Antibody Fv variants against a winged helix-turn-helix protein

The target is a winged helix-turn-helix domain-containing protein from Nitrososphaerota, possibly a single domain of it.

Target sequence (residues unprefixed): MKDAEINSKLIQIIKENNSNPKGISKTELARVFIERWGSSKNMIWDYIIDLIDTGKVEFRKVTKSQYTLFYVP

Starting Fv (heavy chain H:, light chain L:, each numbered sequentially): VH: QVQLQESGAEVMKPGASVKISCKATGYDDNDFAIEWMKQRPGGGLEYIGEINLWAGVTYYNEKFKGKATFTADTSSNTAYMQLSSLTSEDSAVYYCARDSDDVRYWGQGTTLTVSS VL: DIELTQSPATLSVTPGDSVSLSCRASQSVGNDLHWYQQKSHEPPRLLIKYATTLESGIPSRFSGSGSGTDFTLSINSVETEDFGMYFCGQDDEDPLTFGGGTKLEIK

Here is the predicted structure of the unmutated complex.
């Protein structure tokens, strides 16, 4: 699976959860991705960090101890 | 057991910069934030902001924007706070902290003295 | 920002006295108000979490009450080890804020 395809599929899952005020956690995102397409958690988390760094997704505090992911339109 | 270990005391001249470290141990993952607090002598605590150790995402209290800069080394679970353009107002004890399981764990504090 | 106002600024008491410390929030923080003790040259120590819950290992002479905007820390029969600073802190919303503290000192 190419980097662009992985990024597109990760963004798809994040978008599906954007209407939830609490977004989606990195752990749940990885679980859903692995369930749909396989892979490992560590690989997926590296791609998520790249999406955060490029501004395509936002990783923000939603409770005092939890950060989750949101798609940036 | 959760532990936060800060770097040692610093004595600095006005106008300099300083970097304080906070190493987190006793955790299973790094998806948490390190909070930074300032306490001037005889004064209360001020929240400076925080950094998520996994993603490096930061939040700064408006009062400290431009003064404090947070970075992290995810591989060593270490957070850093740099304070720039030091003045005597920056002389304080600086704590790092983490809220874990409804308990806030505190580092031992780093004393910064800024004097001419 | 949520302001926390502590009163009094100083309490001078004799061991064996009972005291109450006040913390008032500028807006409701629900029960997201915590009490800390701080002795000289030490980090804060959590006493009471969520306004009323005594932290493990803290003597039962400490108790907390209140919710919303008005909170009280009570010490029943102050002991010599209790002298020091007491802070309330809120983590209901960012930025985290703390009260200015109450100094408990020997008379």

All structures and binding outcomes here were computed, and nothing was measured.

Variant 1. H:D31W replaced a CDR-H1 aspartate that lay against target K26. Predicted binding was much weaker, and the starting design remained the parent. The complex could not be modelled reliably. Tryptophan probably fitted poorly here, adding bulk and removing a negative charge beside a lysine.

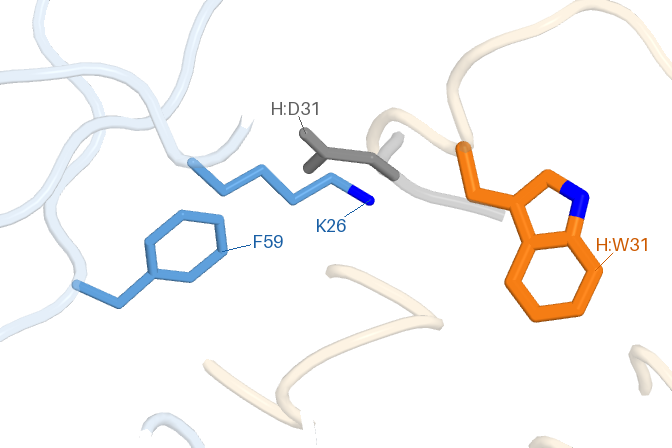
H:D31W near target K26 and F59, with the old side chain gray, the new one orange and target residues blue. Each close-up shows one of several predicted models, with close polar atoms joined by dashes; the discussion ignores those that don't recur across predictions.

Variant 2. H:A55Y enlarged a CDR-H2 alanine that touched F59 on a target strand. The modelled interaction got stronger, and this variant became the parent. The tyrosine reached helix residues I49 and I52 as well as F59, and hydrogen-bonded to D53. Its ring likely covered a hydrophobic patch that alanine was too short to fill. Meanwhile H:D31 exchanged simple contact for a salt bridge with K26, a hydrogen bond to T27 and a backbone-to-backbone hydrogen bond with Y67.

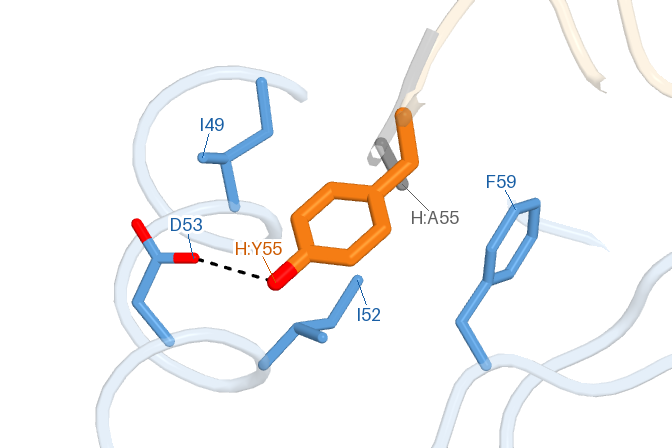
H:A55Y with target I49, I52, D53 and F59.

Variant 3. H:D31T/H:E50H changed the aspartate bonded to K26, T27 and Y67, and a CDR-H2 glutamate that paired with K61 and hydrogen-bonded to S65 and Y67. This was expected to be a much weaker binder and was dropped. Both new residues still bonded to Y67, but the salt bridges and the bonds to T27 and S65 were gone. Leaving the lysines without these acidic partners was the likely cost, though neither substitution was isolated.

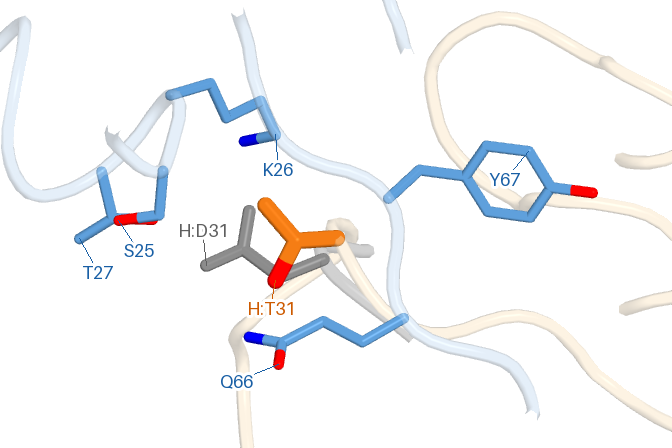
H:D31T with target S25, K26, T27, Q66 and Y67.

Variant 4. H:F32G/H:V57S removed a CDR-H1 ring that rested on Q66 and a CDR-H2 valine that touched F59 and Y67. Predicted binding was stronger, and both were carried forward. The glycine only grazed S65, Q66 and Y67, the serine kept Y67, and L:Y50 settled against K64. Smaller side chains may have let the loops seat better, but the contacts did not show which change mattered.

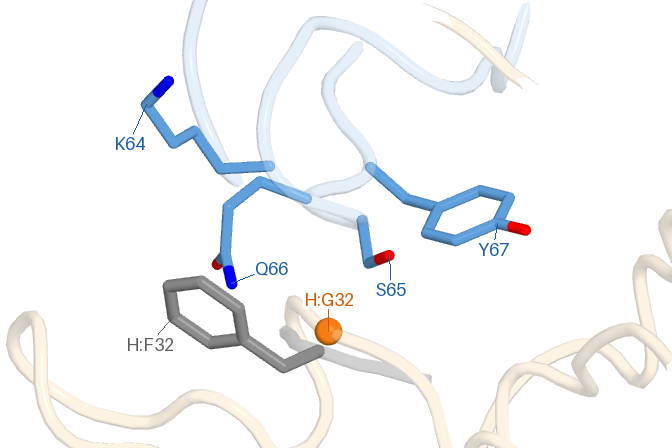
H:F32G with target K64, S65, Q66 and Y67.

Variant 5. H:A33N/H:D99F altered a CDR-H1 alanine against Y67 and a CDR-H3 aspartate that brushed K64. The modelled interaction got weaker, so variant 4 stayed the parent. The asparagine kept Y67 and the phenylalanine met K64 and S65. However, H:D31 lost its salt bridge and backbone bond, and H:N52 left Y67. The larger residue at H:33 may have displaced its neighbours.

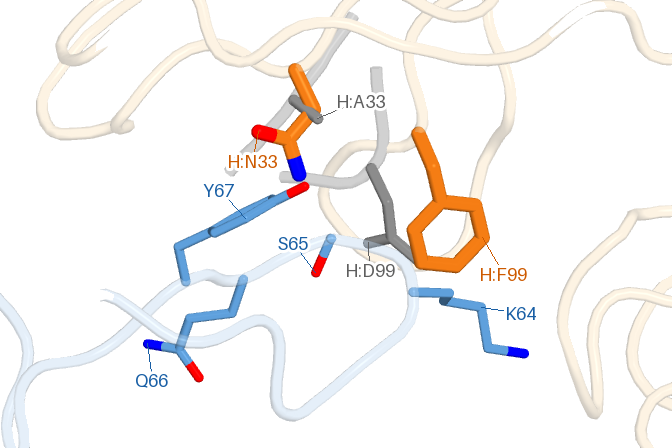
H:A33N/H:D99F with target K64, S65, Q66 and Y67.

Variant 6. H:G32D/L:D94Y changed the glycine skimming S65 to Y67 and a CDR-L3 aspartate salt-bridged to K61. The pair was rejected, with much weaker predicted binding. No dependable binding arrangement emerged. Removing a charge partner from K61 or putting an acid where glycine had sat could each have been responsible.

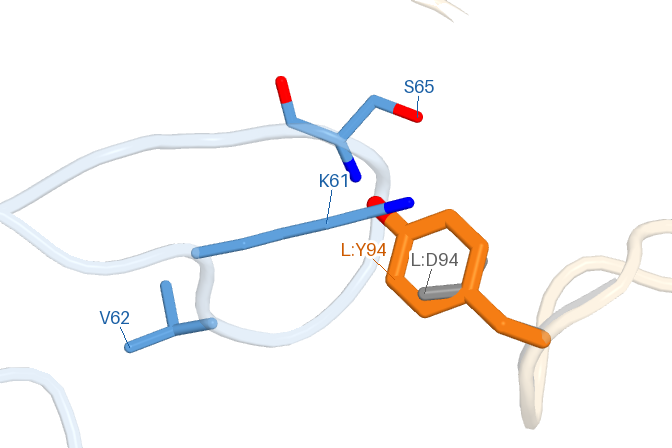
L:D94Y with target K61, V62 and S65, the variant superposed on the parent's pose.

Variant 7. H:S57N/L:D91A replaced the serine on Y67 and a CDR-L3 aspartate that lay along K64 and paired with its charge. A weaker binder was expected, and the parent was kept. The asparagine touched F59 instead of Y67, while the alanine touched K64 but could form no salt bridge. H:N52 also lost Y67, and L:Y50 lost K64. The looser hold on both target residues plausibly explained the decline.

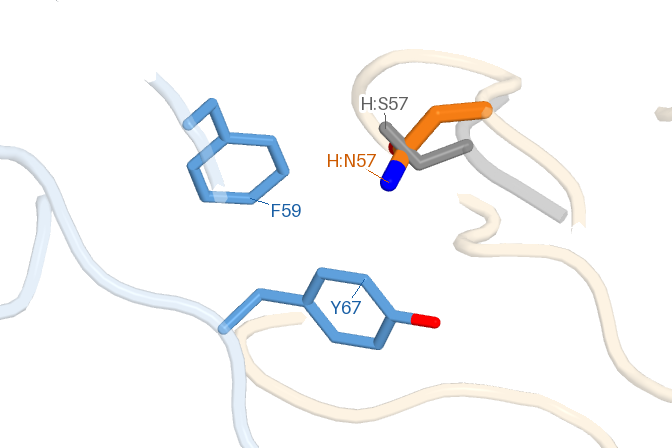
H:S57N with target F59 and Y67.

Variant 8. H:E35Y/L:D92F put aromatic rings at CDR-H1 and CDR-L3 positions that had no steady contact in the parent. Predicted binding was weaker, and neither was kept. The tyrosine hardly reached K64 and S65, and the phenylalanine stayed off the target. L:D32 moved against K64, but L:D91 lost its salt bridge, L:Y50 left K64 and H:A33 left Y67. The added bulk seemed to disturb more than it contributed.

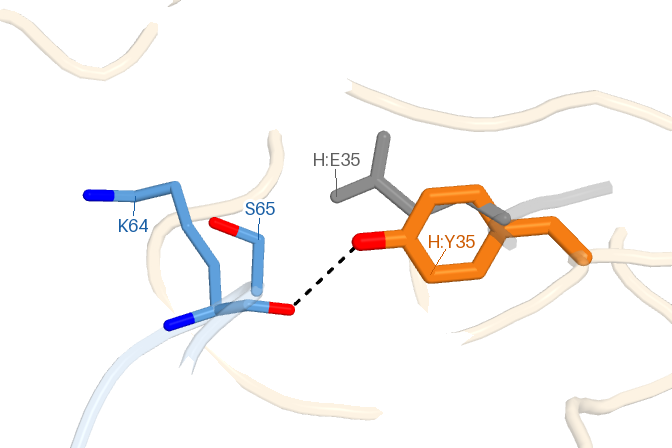
H:E35Y with target K64 and S65.

Variant 9. H:N30H/H:D31S changed a CDR-H1 asparagine at the edge of K26 and the aspartate then bonded to S25, K26, T27 and Y67. The modelled interaction got much weaker, and the variant was discarded. Its placement on the target was uncertain. Serine cannot supply the charge that paired with K26, a likely cost, although the histidine may also have contributed.

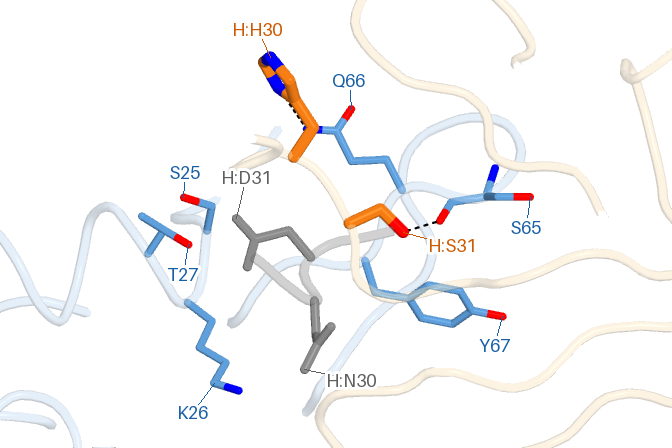
H:N30H/H:D31S with target S25, K26, T27, S65, Q66 and Y67.

Variant 10. H:W54L/L:D92R replaced the CDR-H2 tryptophan nestled among K26, W45, I48, I49, I52 and F59, along with an aspartate that had no steady contact. Variant 4 remained the parent, as this was expected to be a much weaker binder. No trustworthy complex was obtained. Leucine may have underfilled the hydrophobic site, and arginine may have been unwelcome near a lysine-rich surface.

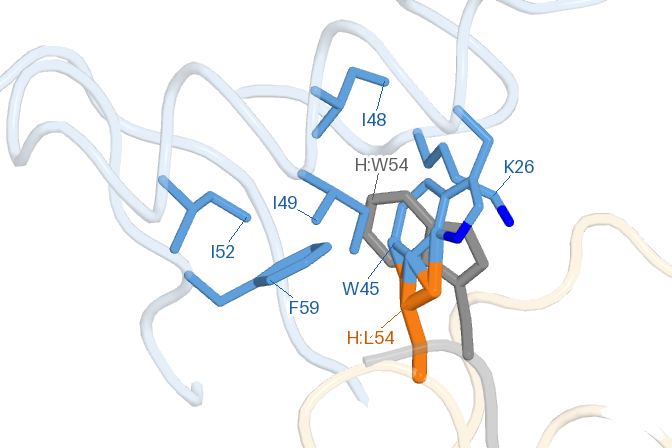
H:W54L with target K26, W45, I48, I49, I52 and F59.

Variant 11. H:N30H/H:N52G changed the asparagine grazing K26 and a CDR-H2 asparagine that lay against F59 and Y67. Predicted binding was much weaker, and the pair was not adopted. Neither new residue held a steady contact, H:A33 lost Y67 and H:W54 lost W45. Glycine may have left a gap and loosened CDR-H2, but H:N30H had now appeared in two poor variants and could share the blame.

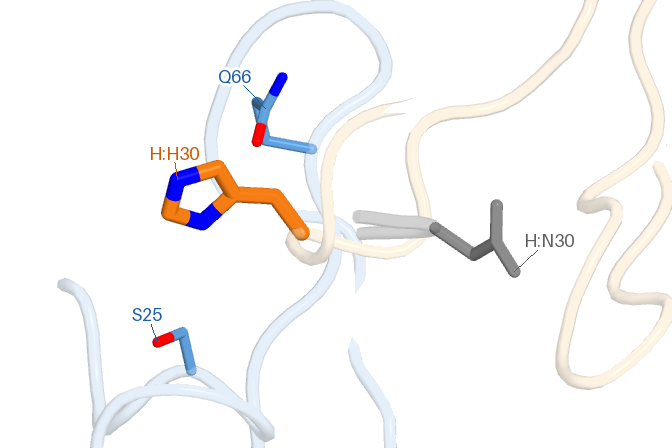
H:N30H with target S25 and Q66, the parent superposed on the new pose.

Variant 12. H:D29G/H:S57Y replaced a CDR-H1 aspartate touching T27 and the serine on Y67. The parent stood, since the modelled interaction got much weaker. The glycine backbone hydrogen-bonded to T27, and the tyrosine touched both F59 and Y67. Yet H:D31 lost its backbone bond, H:A33 lost Y67 and H:W54 lost W45. A ring at H:57 or a more flexible CDR-H1 may have shifted the Fv off these established contacts.

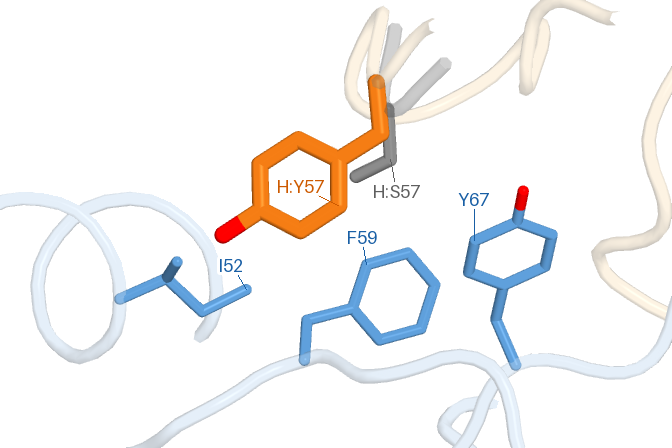
H:S57Y with target I52, F59 and Y67.

Variant 13. H:Y55W/L:D32N exchanged the tyrosine that covered I49, I52 and F59 and bonded to D53, plus a CDR-L1 aspartate just within reach of K64. A much weaker binder was expected, and both were dropped. The prediction gave no reliable docking. Tryptophan is wider than tyrosine and lacks its hydroxyl, while asparagine removed a charge near K64, so either could have hurt.

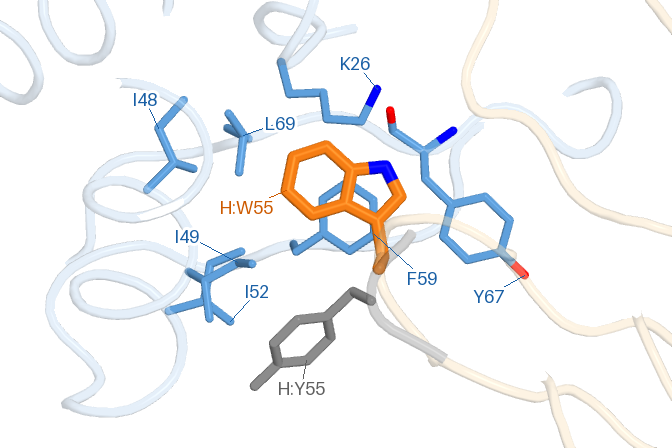
H:Y55W with target K26, I48, I49, I52, F59, Y67 and L69, the variant superposed on the parent's pose.

Variant 14. H:D99F/H:S100N changed the CDR-H3 aspartate that brushed K64 and the adjacent serine, which had no steady contact. Predicted binding was stronger, making this the new parent. The phenylalanine lay against K64, probably along its aliphatic stem, while the asparagine stayed off the target. H:E35 gained contact with S65 and H:E50 with Y67, and framework H:Y47 hydrogen-bonded to K61. Since H:D99F was also in variant 5, either H:A33N had been harmful there or H:S100N helped indirectly here, or both.

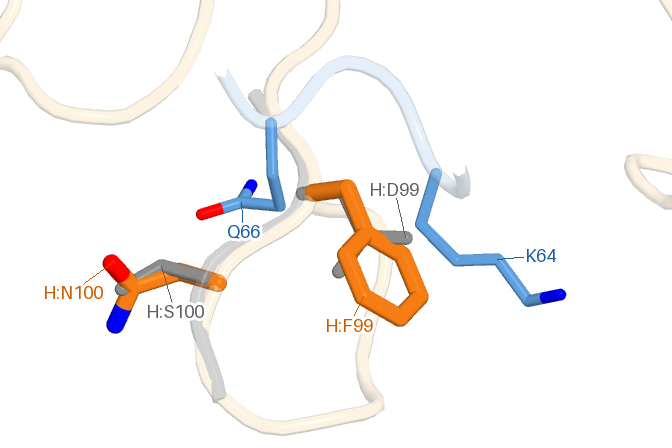
H:D99F/H:S100N with target K64 and Q66.

Variant 15. H:Y55M/L:D94E replaced the tyrosine spanning I49, I52, D53 and F59, and lengthened the acid paired with K61. The modelled interaction got much weaker, leaving variant 14 as the parent. The glutamate kept the salt bridge, but methionine retained only I52 and F59. H:Y47 lost its bond to K61, and contact with Y67 thinned. New backbone hydrogen bonds from H:F99 to Q66 and L:D91 to K64 did not compensate. Losing the tyrosine's ring and hydroxyl was the likelier cause.

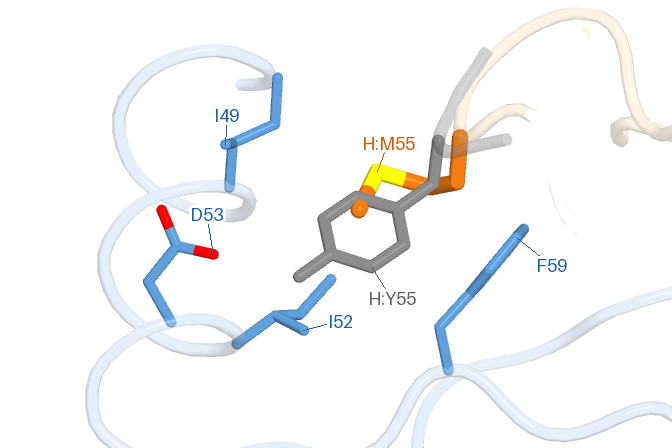
H:Y55M with target I49, I52, D53 and F59.

Variant 16. H:W54F reduced the ring system set among K26, W45, I48, I49, I52 and F59. Predicted binding was essentially unchanged, and the parent kept its tryptophan. Phenylalanine held all those contacts except I52. H:Y55 settled against D53, and H:D31 gained a hydrogen bond to the T27 backbone. A smaller aromatic was apparently enough for this site.

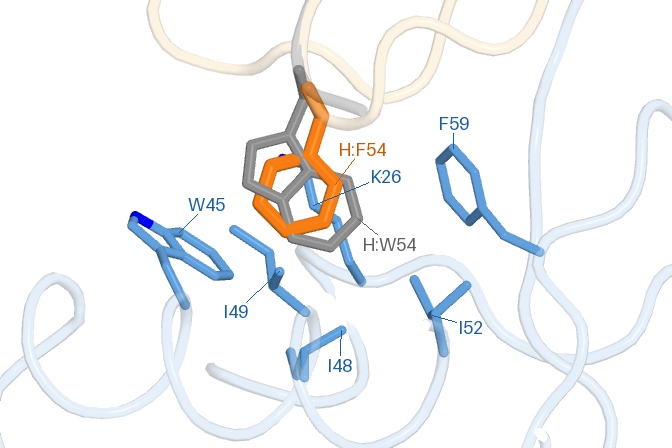
H:W54F with target K26, W45, I48, I49, I52 and F59.

Variant 17. H:D29E/H:F99L lengthened an aspartate on the fringe of K26 and T27 and replaced the ring against K64. This was expected to be a weaker binder and was set aside. The glutamate touched T27, the leucine kept K64 and H:D31 bonded to S25, but H:E35 lost S65 and L:Y50 lost K64. Leucine may have supported the fit around this target loop less well, though the glutamate's effect was not separated.

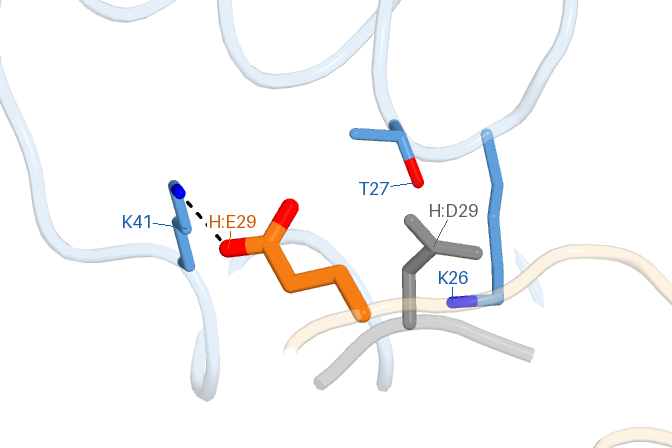
H:D29E with target K26, T27 and K41.

Variant 18. H:D31S/H:Y55M changed the aspartate bonded to K26, T27 and Y67 and the tyrosine on I49, I52, D53 and F59. Predicted binding was much weaker, and the parent was retained. Serine kept only the backbone bond to Y67, and methionine again lost I49 and D53. H:D29 bonded to T27 and the H:F99 backbone to Q66, but H:Y47 lost K61 and H:W54 lost W45. Both substitutions probably cost something, as each removed specific polar bonds.

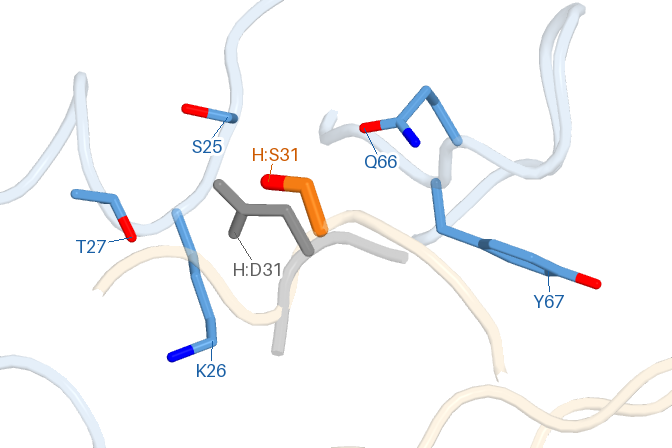
H:D31S with target S25, K26, T27, Q66 and Y67.

The best design overall was variant 14, carrying H:F32G/H:A55Y/H:V57S/H:D99F/H:S100N. Its interface was modelled with confidence, and its predicted binding was much stronger than that of the starting Fv.

Final sequence: VH: QVQLQESGAEVMKPGASVKISCKATGYDDNDGAIEWMKQRPGGGLEYIGEINLWYGSTYYNEKFKGKATFTADTSSNTAYMQLSSLTSEDSAVYYCARFNDDVRYWGQGTTLTVSS VL: DIELTQSPATLSVTPGDSVSLSCRASQSVGNDLHWYQQKSHEPPRLLIKYATTLESGIPSRFSGSGSGTDFTLSINSVETEDFGMYFCGQDDEDPLTFGGGTKLEIK

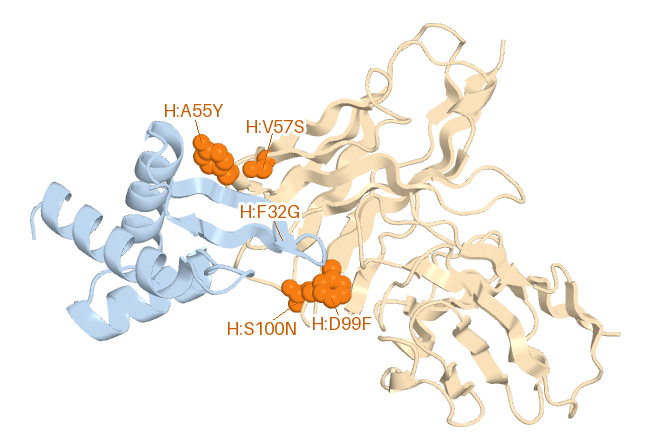
The final complex, with the target pale blue, the binder pale orange and side chains that differ from the start as orange spheres.

The predictions favored aromatic side chains on the target's hydrophobic patch of W45, I48, I49, I52 and F59. Tryptophan or phenylalanine served at H:54. Tyrosine at H:55, which also bonded to D53, was the only substitution that improved predicted binding on its own.

They also favored acids facing the target's lysines: H:D31 for K26, H:E50 and L:D94 for K61, and L:D32 and L:D91 for K64. With those in place, K64 accommodated rings from H:F99 and L:Y50. Around S65 to Y67, the preferred design had small residues at H:32, H:33 and H:57, kept H:N52 and H:E35, and made backbone hydrogen bonds from H:D31 to Y67 and H:A33 to S65.

The changes to avoid, on these predictions, were neutralizing those acids (above all H:D31), replacing H:Y55, putting leucine at H:54 and adding bulk at H:33, H:35 or H:57. Most of these were seen only in paired substitutions, so their individual costs remained inferences.